# Side-chain substitutions in a minibinder against a Cryptobacterium curtum protein

A leucine on one of the target's helices lies at the heart of this binding site, a greasy spot among polar and charged neighbors. The target is a predicted nucleic-acid-binding protein from Cryptobacterium curtum, implicated in transcription termination, and the sequence here may be a single domain of it. Everything said about binding comes from computed structures, with nothing measured.

Target sequence: MMNAAATTRRSHEPPLRTRRCMTCSSKREKADLFRVVRHADGTVAFDPTGRAPGRGAYVCSPACLEEACRKGLMGRALKTRVDNRAAQQIVADMLREHERRAGID

Starting minibinder, 72 residues: QHMIVVVVDGELTVYPEDKHGNRAFFFMKADGTYTLRFKLRRDRSGRRFRRRALRRIRRAVRRHLRRKRAAQ

A model of the two together, with the target as the first chain:
Amino acid sequence: MMNAAATTRRSHEPPLRTRRCMTCSSKREKADLFRVVRHADGTVAFDPTGRAPGRGAYVCSPACLEEACRKGLMGRALKTRVDNRAAQQIVADMLREHERRAGID
Amino acid sequence: QHMIVVVVDGELTVYPEDKHGNRAFFFMKADGTYTLRFKLRRDRSGRRFRRRALRRIRRAVRRHLRRKRAAQ
């Protein structure tokens, strides 16, 4: 009778618990990345817990986040406009969390 | 060298970082109270970075305060 069907994953699809930085494409565990989220109401904000509902995009570092802002990568990844005010707030919030995780307080 | 400067709702953040992993985090509220923290190598690069970062942060603060006063 019929053989078991083979399941093929695309070769560049990341594992379930890792994500790629939107800027440098570096693959990291989600816990080592910083998440920006688009909420259901369309607002875009930094997500310090990583658990906020909505579409997420990730960066690995402050430098990558700043470059993402310059190149419009957040808007591309989240499929929405990110105005300058929101981008500035996201950078400020991400820097705060970056320092908290490094034990600098 | 790399330095992020952001102002949101009258609050200033300054984040200098170099290629050696030395960095500083400066945050000043609208009322002028602030936090300043360093993560520095325990060598000459860390000492040089600290001096330069303090100079750059001081300059950013002066520029911010001048802009804030001009907006009143």

The leucine is target L95. The binder lays four strands against a mostly helical surface, reaching from target P62 and R85 to the loop residues I104 and D105. Substitutions always refer to the binder, and each variant is compared with its parent, the best design up to that point.

## F25E

With F25E, predicted affinity is much lower. The parent's phenylalanine, on strand 3, rests against target L95, R96 and E99, whereas the variant cannot be placed reliably. Glutamate probably covers the leucine poorly, and it brings a negative charge close to target E99.

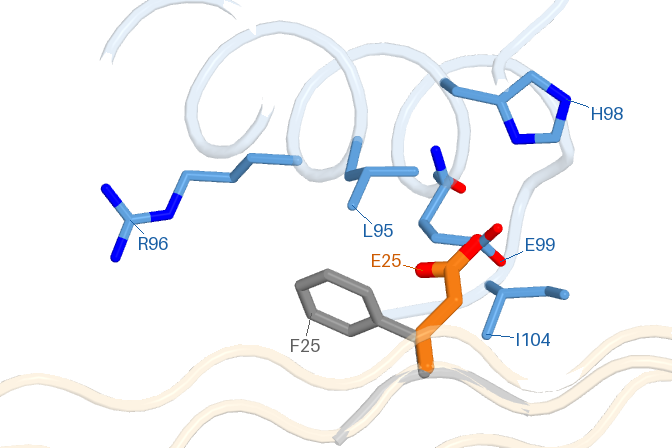
F25E on the parent's pose near target L95, R96 and E99, with the old side chain gray, the new one orange and target residues blue. Dashes in these pictures mark polar contacts in a single prediction; a bond that most other predictions lack is treated as absent in the text.

## R37Q

R37Q is disfavored by the calculation. On strand 4, the arginine lies against target I104 and D105 and forms a salt bridge with the latter. The shorter, uncharged glutamine only grazes target E99, which suggests that reach and positive charge are useful beside this acidic patch.

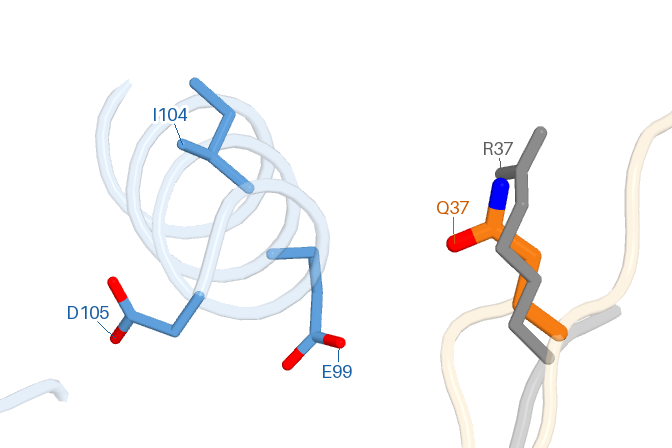
R37Q with target E99, I104 and D105.

## R23K

R23K is predicted to be strongly deleterious. The strand 3 arginine leans on target H98 and pairs with E99, while the lysine variant has no dependable binding mode. Both residues are positive, so the difference in this parent may lie in arginine's longer reach and flat tip.

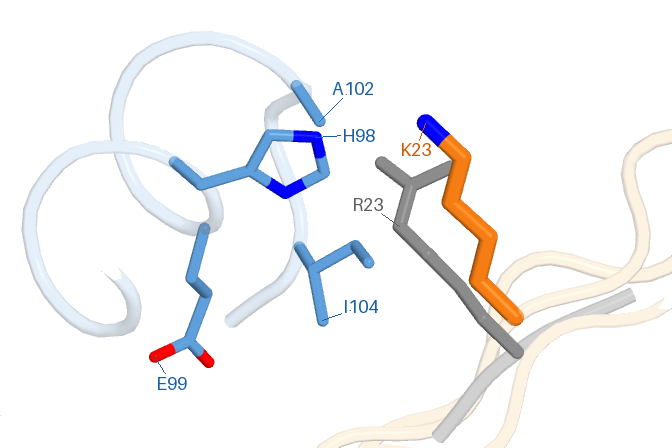
R23K with target H98, E99, A102 and I104.

## K39L

Predicted affinity falls sharply with K39L. This strand 4 lysine makes no persistent contact with the target, yet the leucine variant has no convincing placement. The contacts do not explain the loss.

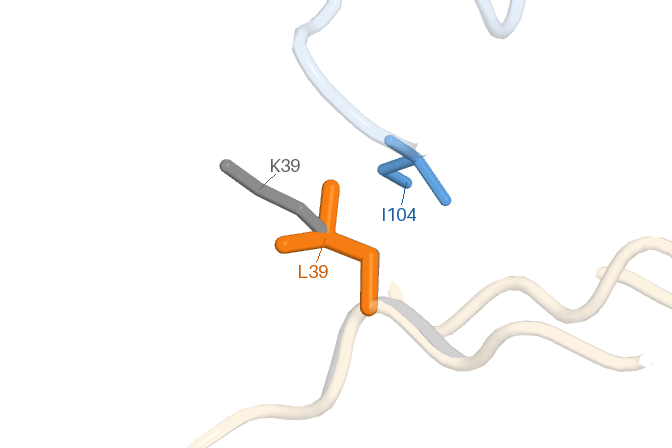
K39L on the parent's pose, near target I104.

## H2I, V8Q, R23K and F27E

The calculation strongly disfavors H2I, V8Q, R23K and F27E together. In the parent, H2 touches target A63 and hydrogen-bonds to E66, V8 sits against target Q88 and Q89, and F27 brushes target R96. The variant's position is uncertain. R23K was already damaging alone, so little can be learned about the other three.

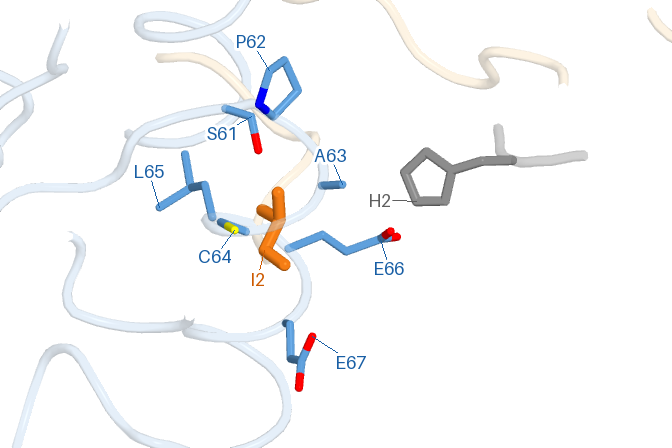
H2I on the parent's pose, near target P62, A63 and E66.

## Y15Q and R23S

Y15Q with R23S gives much lower predicted affinity. Y15, on strand 2, covers target P62 and L95, both good nonpolar partners for a ring. The pair removes that ring and the arginine that meets target H98 and E99, leaving no trustworthy complex. Either loss could be responsible.

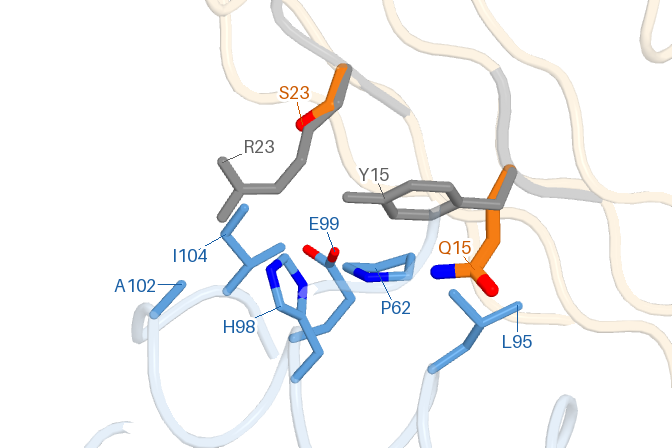
Y15Q and R23S on the parent's pose, with target P62, L95, H98 and E99.

## H2K

H2K is heavily disfavored by the calculation. A lysine on strand 1 might be expected to turn the hydrogen bond with target E66 into a salt bridge, but no reliable complex emerges. A nearby opposite charge is evidently no guarantee of a predicted gain.

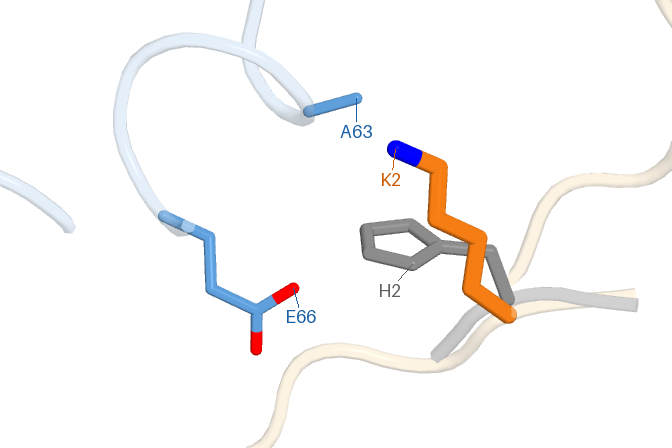
H2K on the parent's pose, beside target A63 and E66.

## I4M, Y15F, F27L and K39L

Together, I4M, Y15F, F27L and K39L are predicted to be highly deleterious. I4, on strand 1, fits against target P62, E66 and L95, sharing the proline and leucine with Y15. All the new side chains are hydrophobic, yet the binder finds no settled position. K39L, harmful on its own, may be enough to account for this.

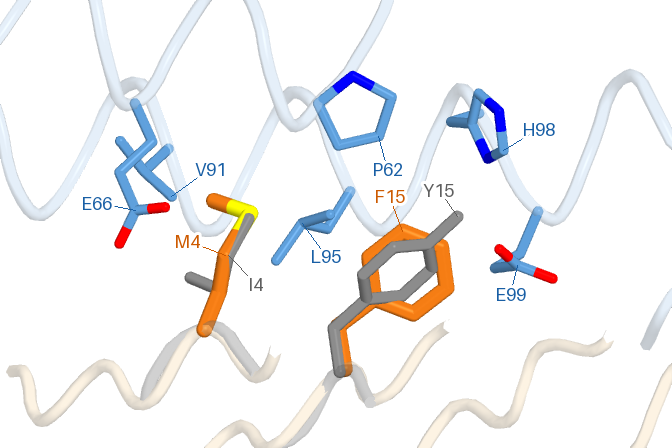
I4M and Y15F on the parent's pose, with target P62, E66, V91 and L95.

## G10D

G10D is predicted to be beneficial, and the variant becomes the parent. Neither glycine nor aspartate at this loop position holds a contact with the target. The effect may be indirect, perhaps a less flexible loop next to binder D9, which forms a salt bridge with target R85.

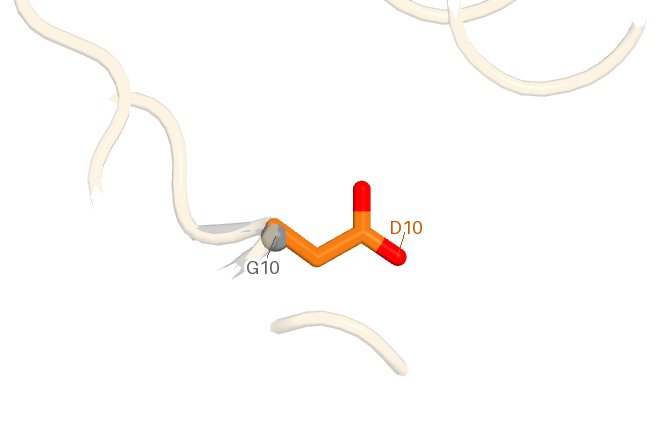
G10D, with no target residue close enough to be drawn.

## Y15F

Y15F alone makes predicted affinity much lower. Phenylalanine keeps the ring that lies on target P62 and L95 and drops only the hydroxyl, yet the complex becomes uncertain. The tyrosine shows no hydrogen bond to the target, so its contacts offer no clear reason.

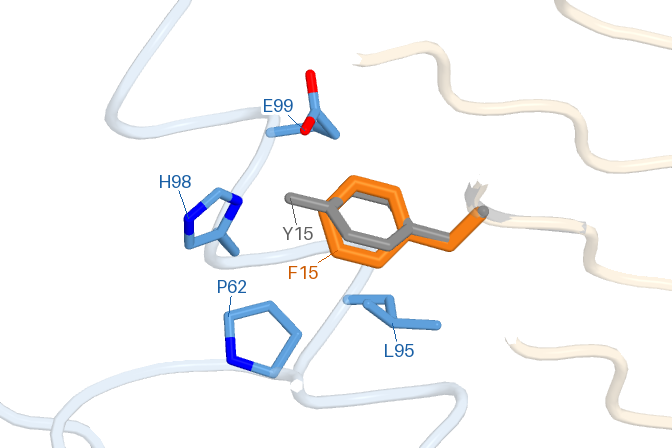
Y15F on the parent's pose, with target P62, L95, H98 and E99.

## Y15F and K29E

The calculation strongly disfavors Y15F paired with K29E. K29, on strand 3, has no lasting target contact, and reversing its charge does not restore the well-defined complex lost with Y15F.

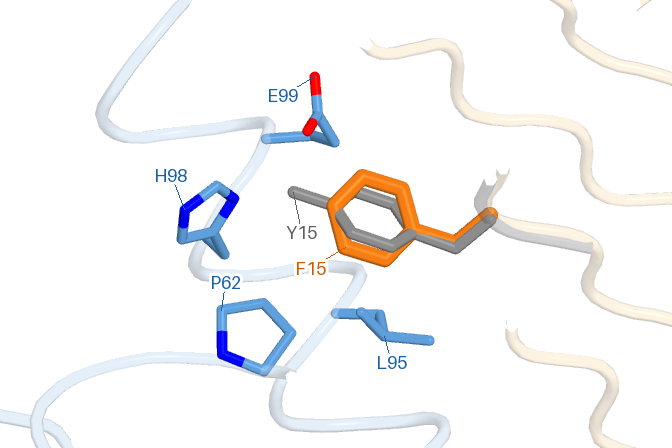
Y15F on the parent's pose, near target P62 and L95.

## Y15F and F38M

Predicted affinity is also far lower for Y15F with F38M. F38 belongs to strand 4 and does not consistently touch the target. A flexible methionine there fails to compensate for Y15F, and the placement remains doubtful.

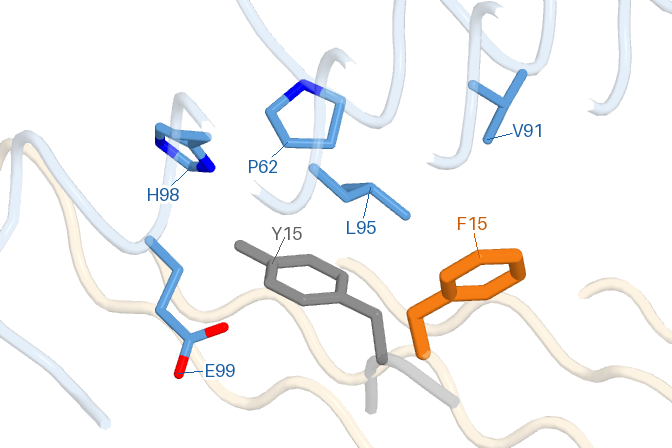
Y15F with target P62, V91, L95 and H98.

## H2T and Y15F

H2T plus Y15F is predicted to be strongly deleterious. In this parent H2 no longer holds a steady target contact, so threonine removes no obvious interaction. The lack of a credible complex matches Y15F alone and says little about H2T.

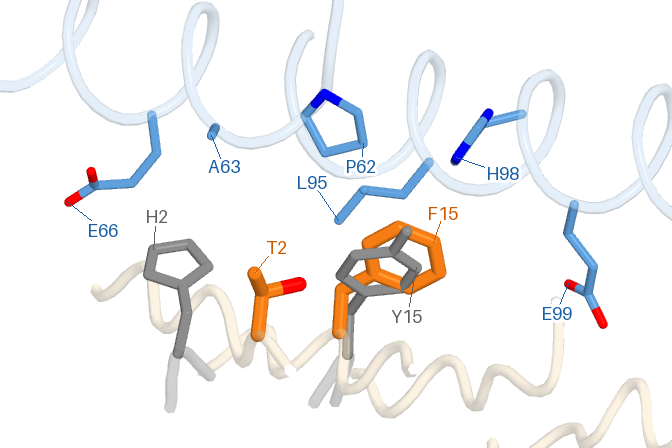
Y15F and H2T with target P62, A63, E66 and L95.

## D9P, Y15F, R23K and F25W

Combining D9P, Y15F, R23K and F25W lowers predicted affinity greatly. Proline cannot keep the salt bridge to target R85, and tryptophan adds bulk where F25 meets target L95, R96 and E99. No reliable arrangement is found, but with two individually harmful substitutions present, neither D9P nor F25W can be judged.

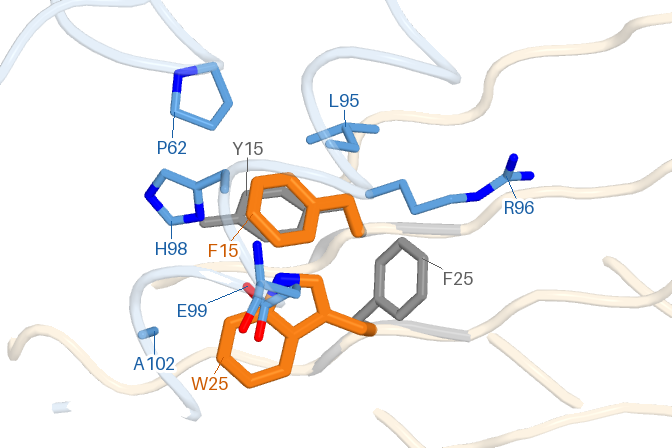
Y15F and F25W on the parent's pose, with target P62, L95, R96 and E99.

## Y15W

Predicted affinity is higher with Y15W, which is carried forward. Tryptophan keeps the contacts with target P62 and L95, and also reaches E99, packing against it and forming a hydrogen bond. Binder R23 now packs against target E99 too. The larger ring, with its NH donor, plausibly suits a spot where nonpolar surface borders an acid.

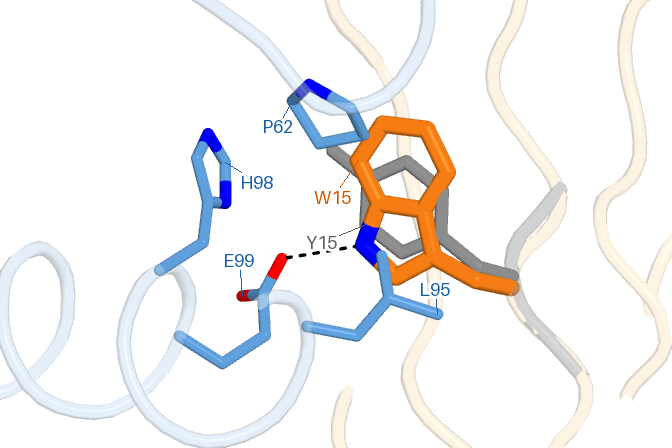
Y15W with target P62, L95, H98 and E99.

## R23M

R23M is strongly disfavored by the calculation. The arginine lies along target H98 and E99 and forms a salt bridge with the glutamate, which methionine cannot do. The variant has no secure placement, suggesting that this particular parent relies on those interactions.

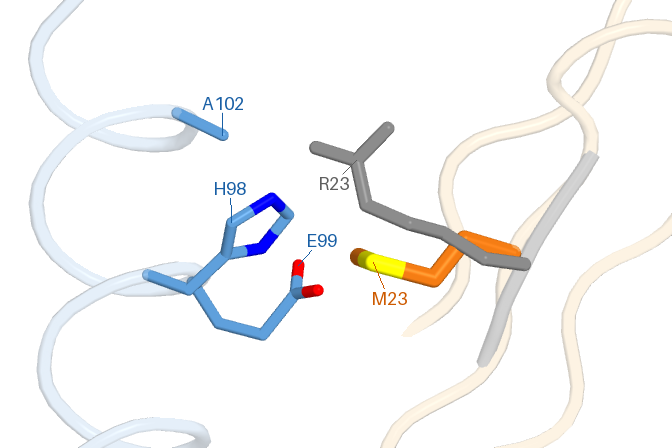
R23M on the parent's pose, near target H98, E99 and A102.

## Q1N, W15F, P16L and F38M

The calculation favors Q1N, W15F, P16L and F38M together, making this the new parent. F15 gives up tryptophan's contacts with target E99 and rests on target P62, L95 and H98. Elsewhere, binder H2 gains packing on target E66, T13 on target L95, and R37 on target E99. Binder R23 loses its packing but keeps its salt bridge.

Positions 1, 16 and 38 make no steady target contact before or after. Still, this sequence differs from the disfavored Y15F and F38M variant only by Q1N and P16L, so one or both must matter to the prediction. One possibility is that removing proline lets strand 2 adopt a more regular shape.

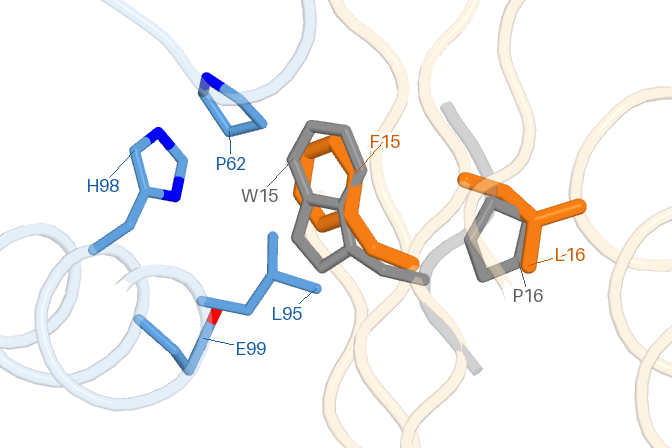
W15F and P16L with target P62, L95, H98 and E99.

## H2T and R23M

H2T with R23M is predicted to be beneficial, and both are kept. H2, which in this parent touches target A63 and hydrogen-bonds to E66, gives way to a threonine that just skims A63. M23 trades the salt bridge with target E99 for packing on H98.

The neighbors shift as well. Binder F25 leaves target L95 and R96 and gains H98 and I104, while binder F27 takes up contact with target L95 and I4 loses it. This repacking may explain why methionine is now accepted, although the gain cannot be assigned to either substitution alone.

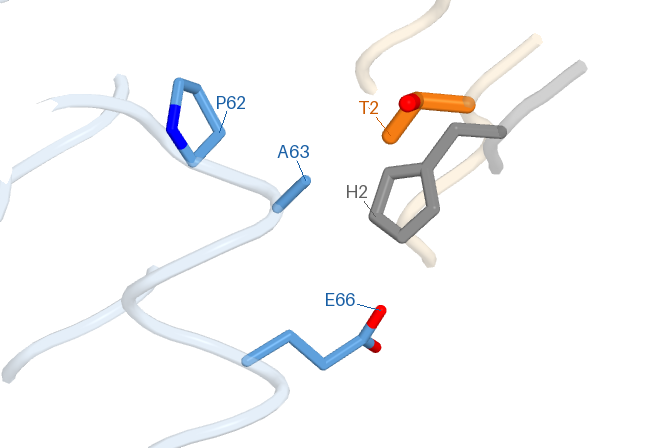
H2T with target P62, A63 and E66.

## The resulting design

The best design carries Q1N, H2T, G10D, Y15F, P16L, R23M and F38M relative to the start. Its predicted affinity is much higher, and its interface is modelled with confidence.

Final sequence: NTMIVVVVDDELTVFLEDKHGNMAFFFMKADGTYTLRMKLRRDRSGRRFRRRALRRIRRAVRRHLRRKRAAQ

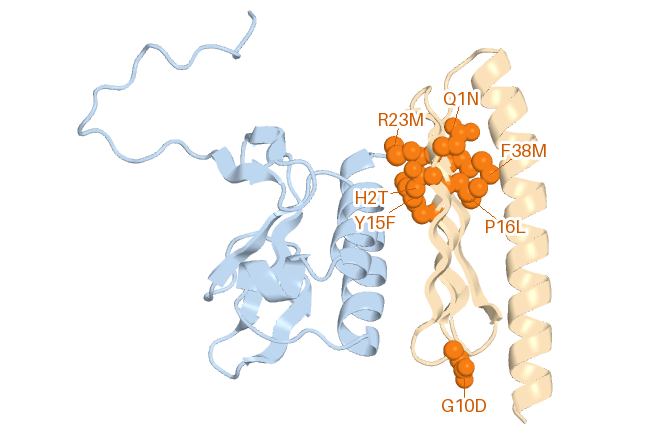
The final complex, with the target pale blue, the binder pale orange and side chains that differ from the start as orange spheres.

## What this target wants from a binder

The predictions favor a nonpolar, largely aromatic center. Binder T13, F15 and F27 surround target L95, with F15 also reaching target P62 and H98, while F25 spans target H98, E99, A102 and I104. Position 15 suits an aromatic ring, though which one depends on the surrounding sequence. Along strand 1, branched aliphatic side chains fill out the surface: I4 against target P62 and E66, V6 against Q88 and V91, and V8 against Q88 and Q89.

Charged residues border this center. Binder D9 pairs with target R85, and R37 with target E99. K39 hydrogen-bonds to the backbone of target A102, and both R37 and K39 lie against target I104. Position 23 takes a long side chain beside target H98: arginine in the earlier parents, methionine in the repacked interface.

The calculations argue against glutamate at binder position 25, glutamine at 37, leucine at 39 and lysine at 2 or 23, at least in the starting design. They also caution against judging a substitution out of context. Y15F and R23M are each strongly disfavored alone, yet both belong to the design with the highest predicted affinity.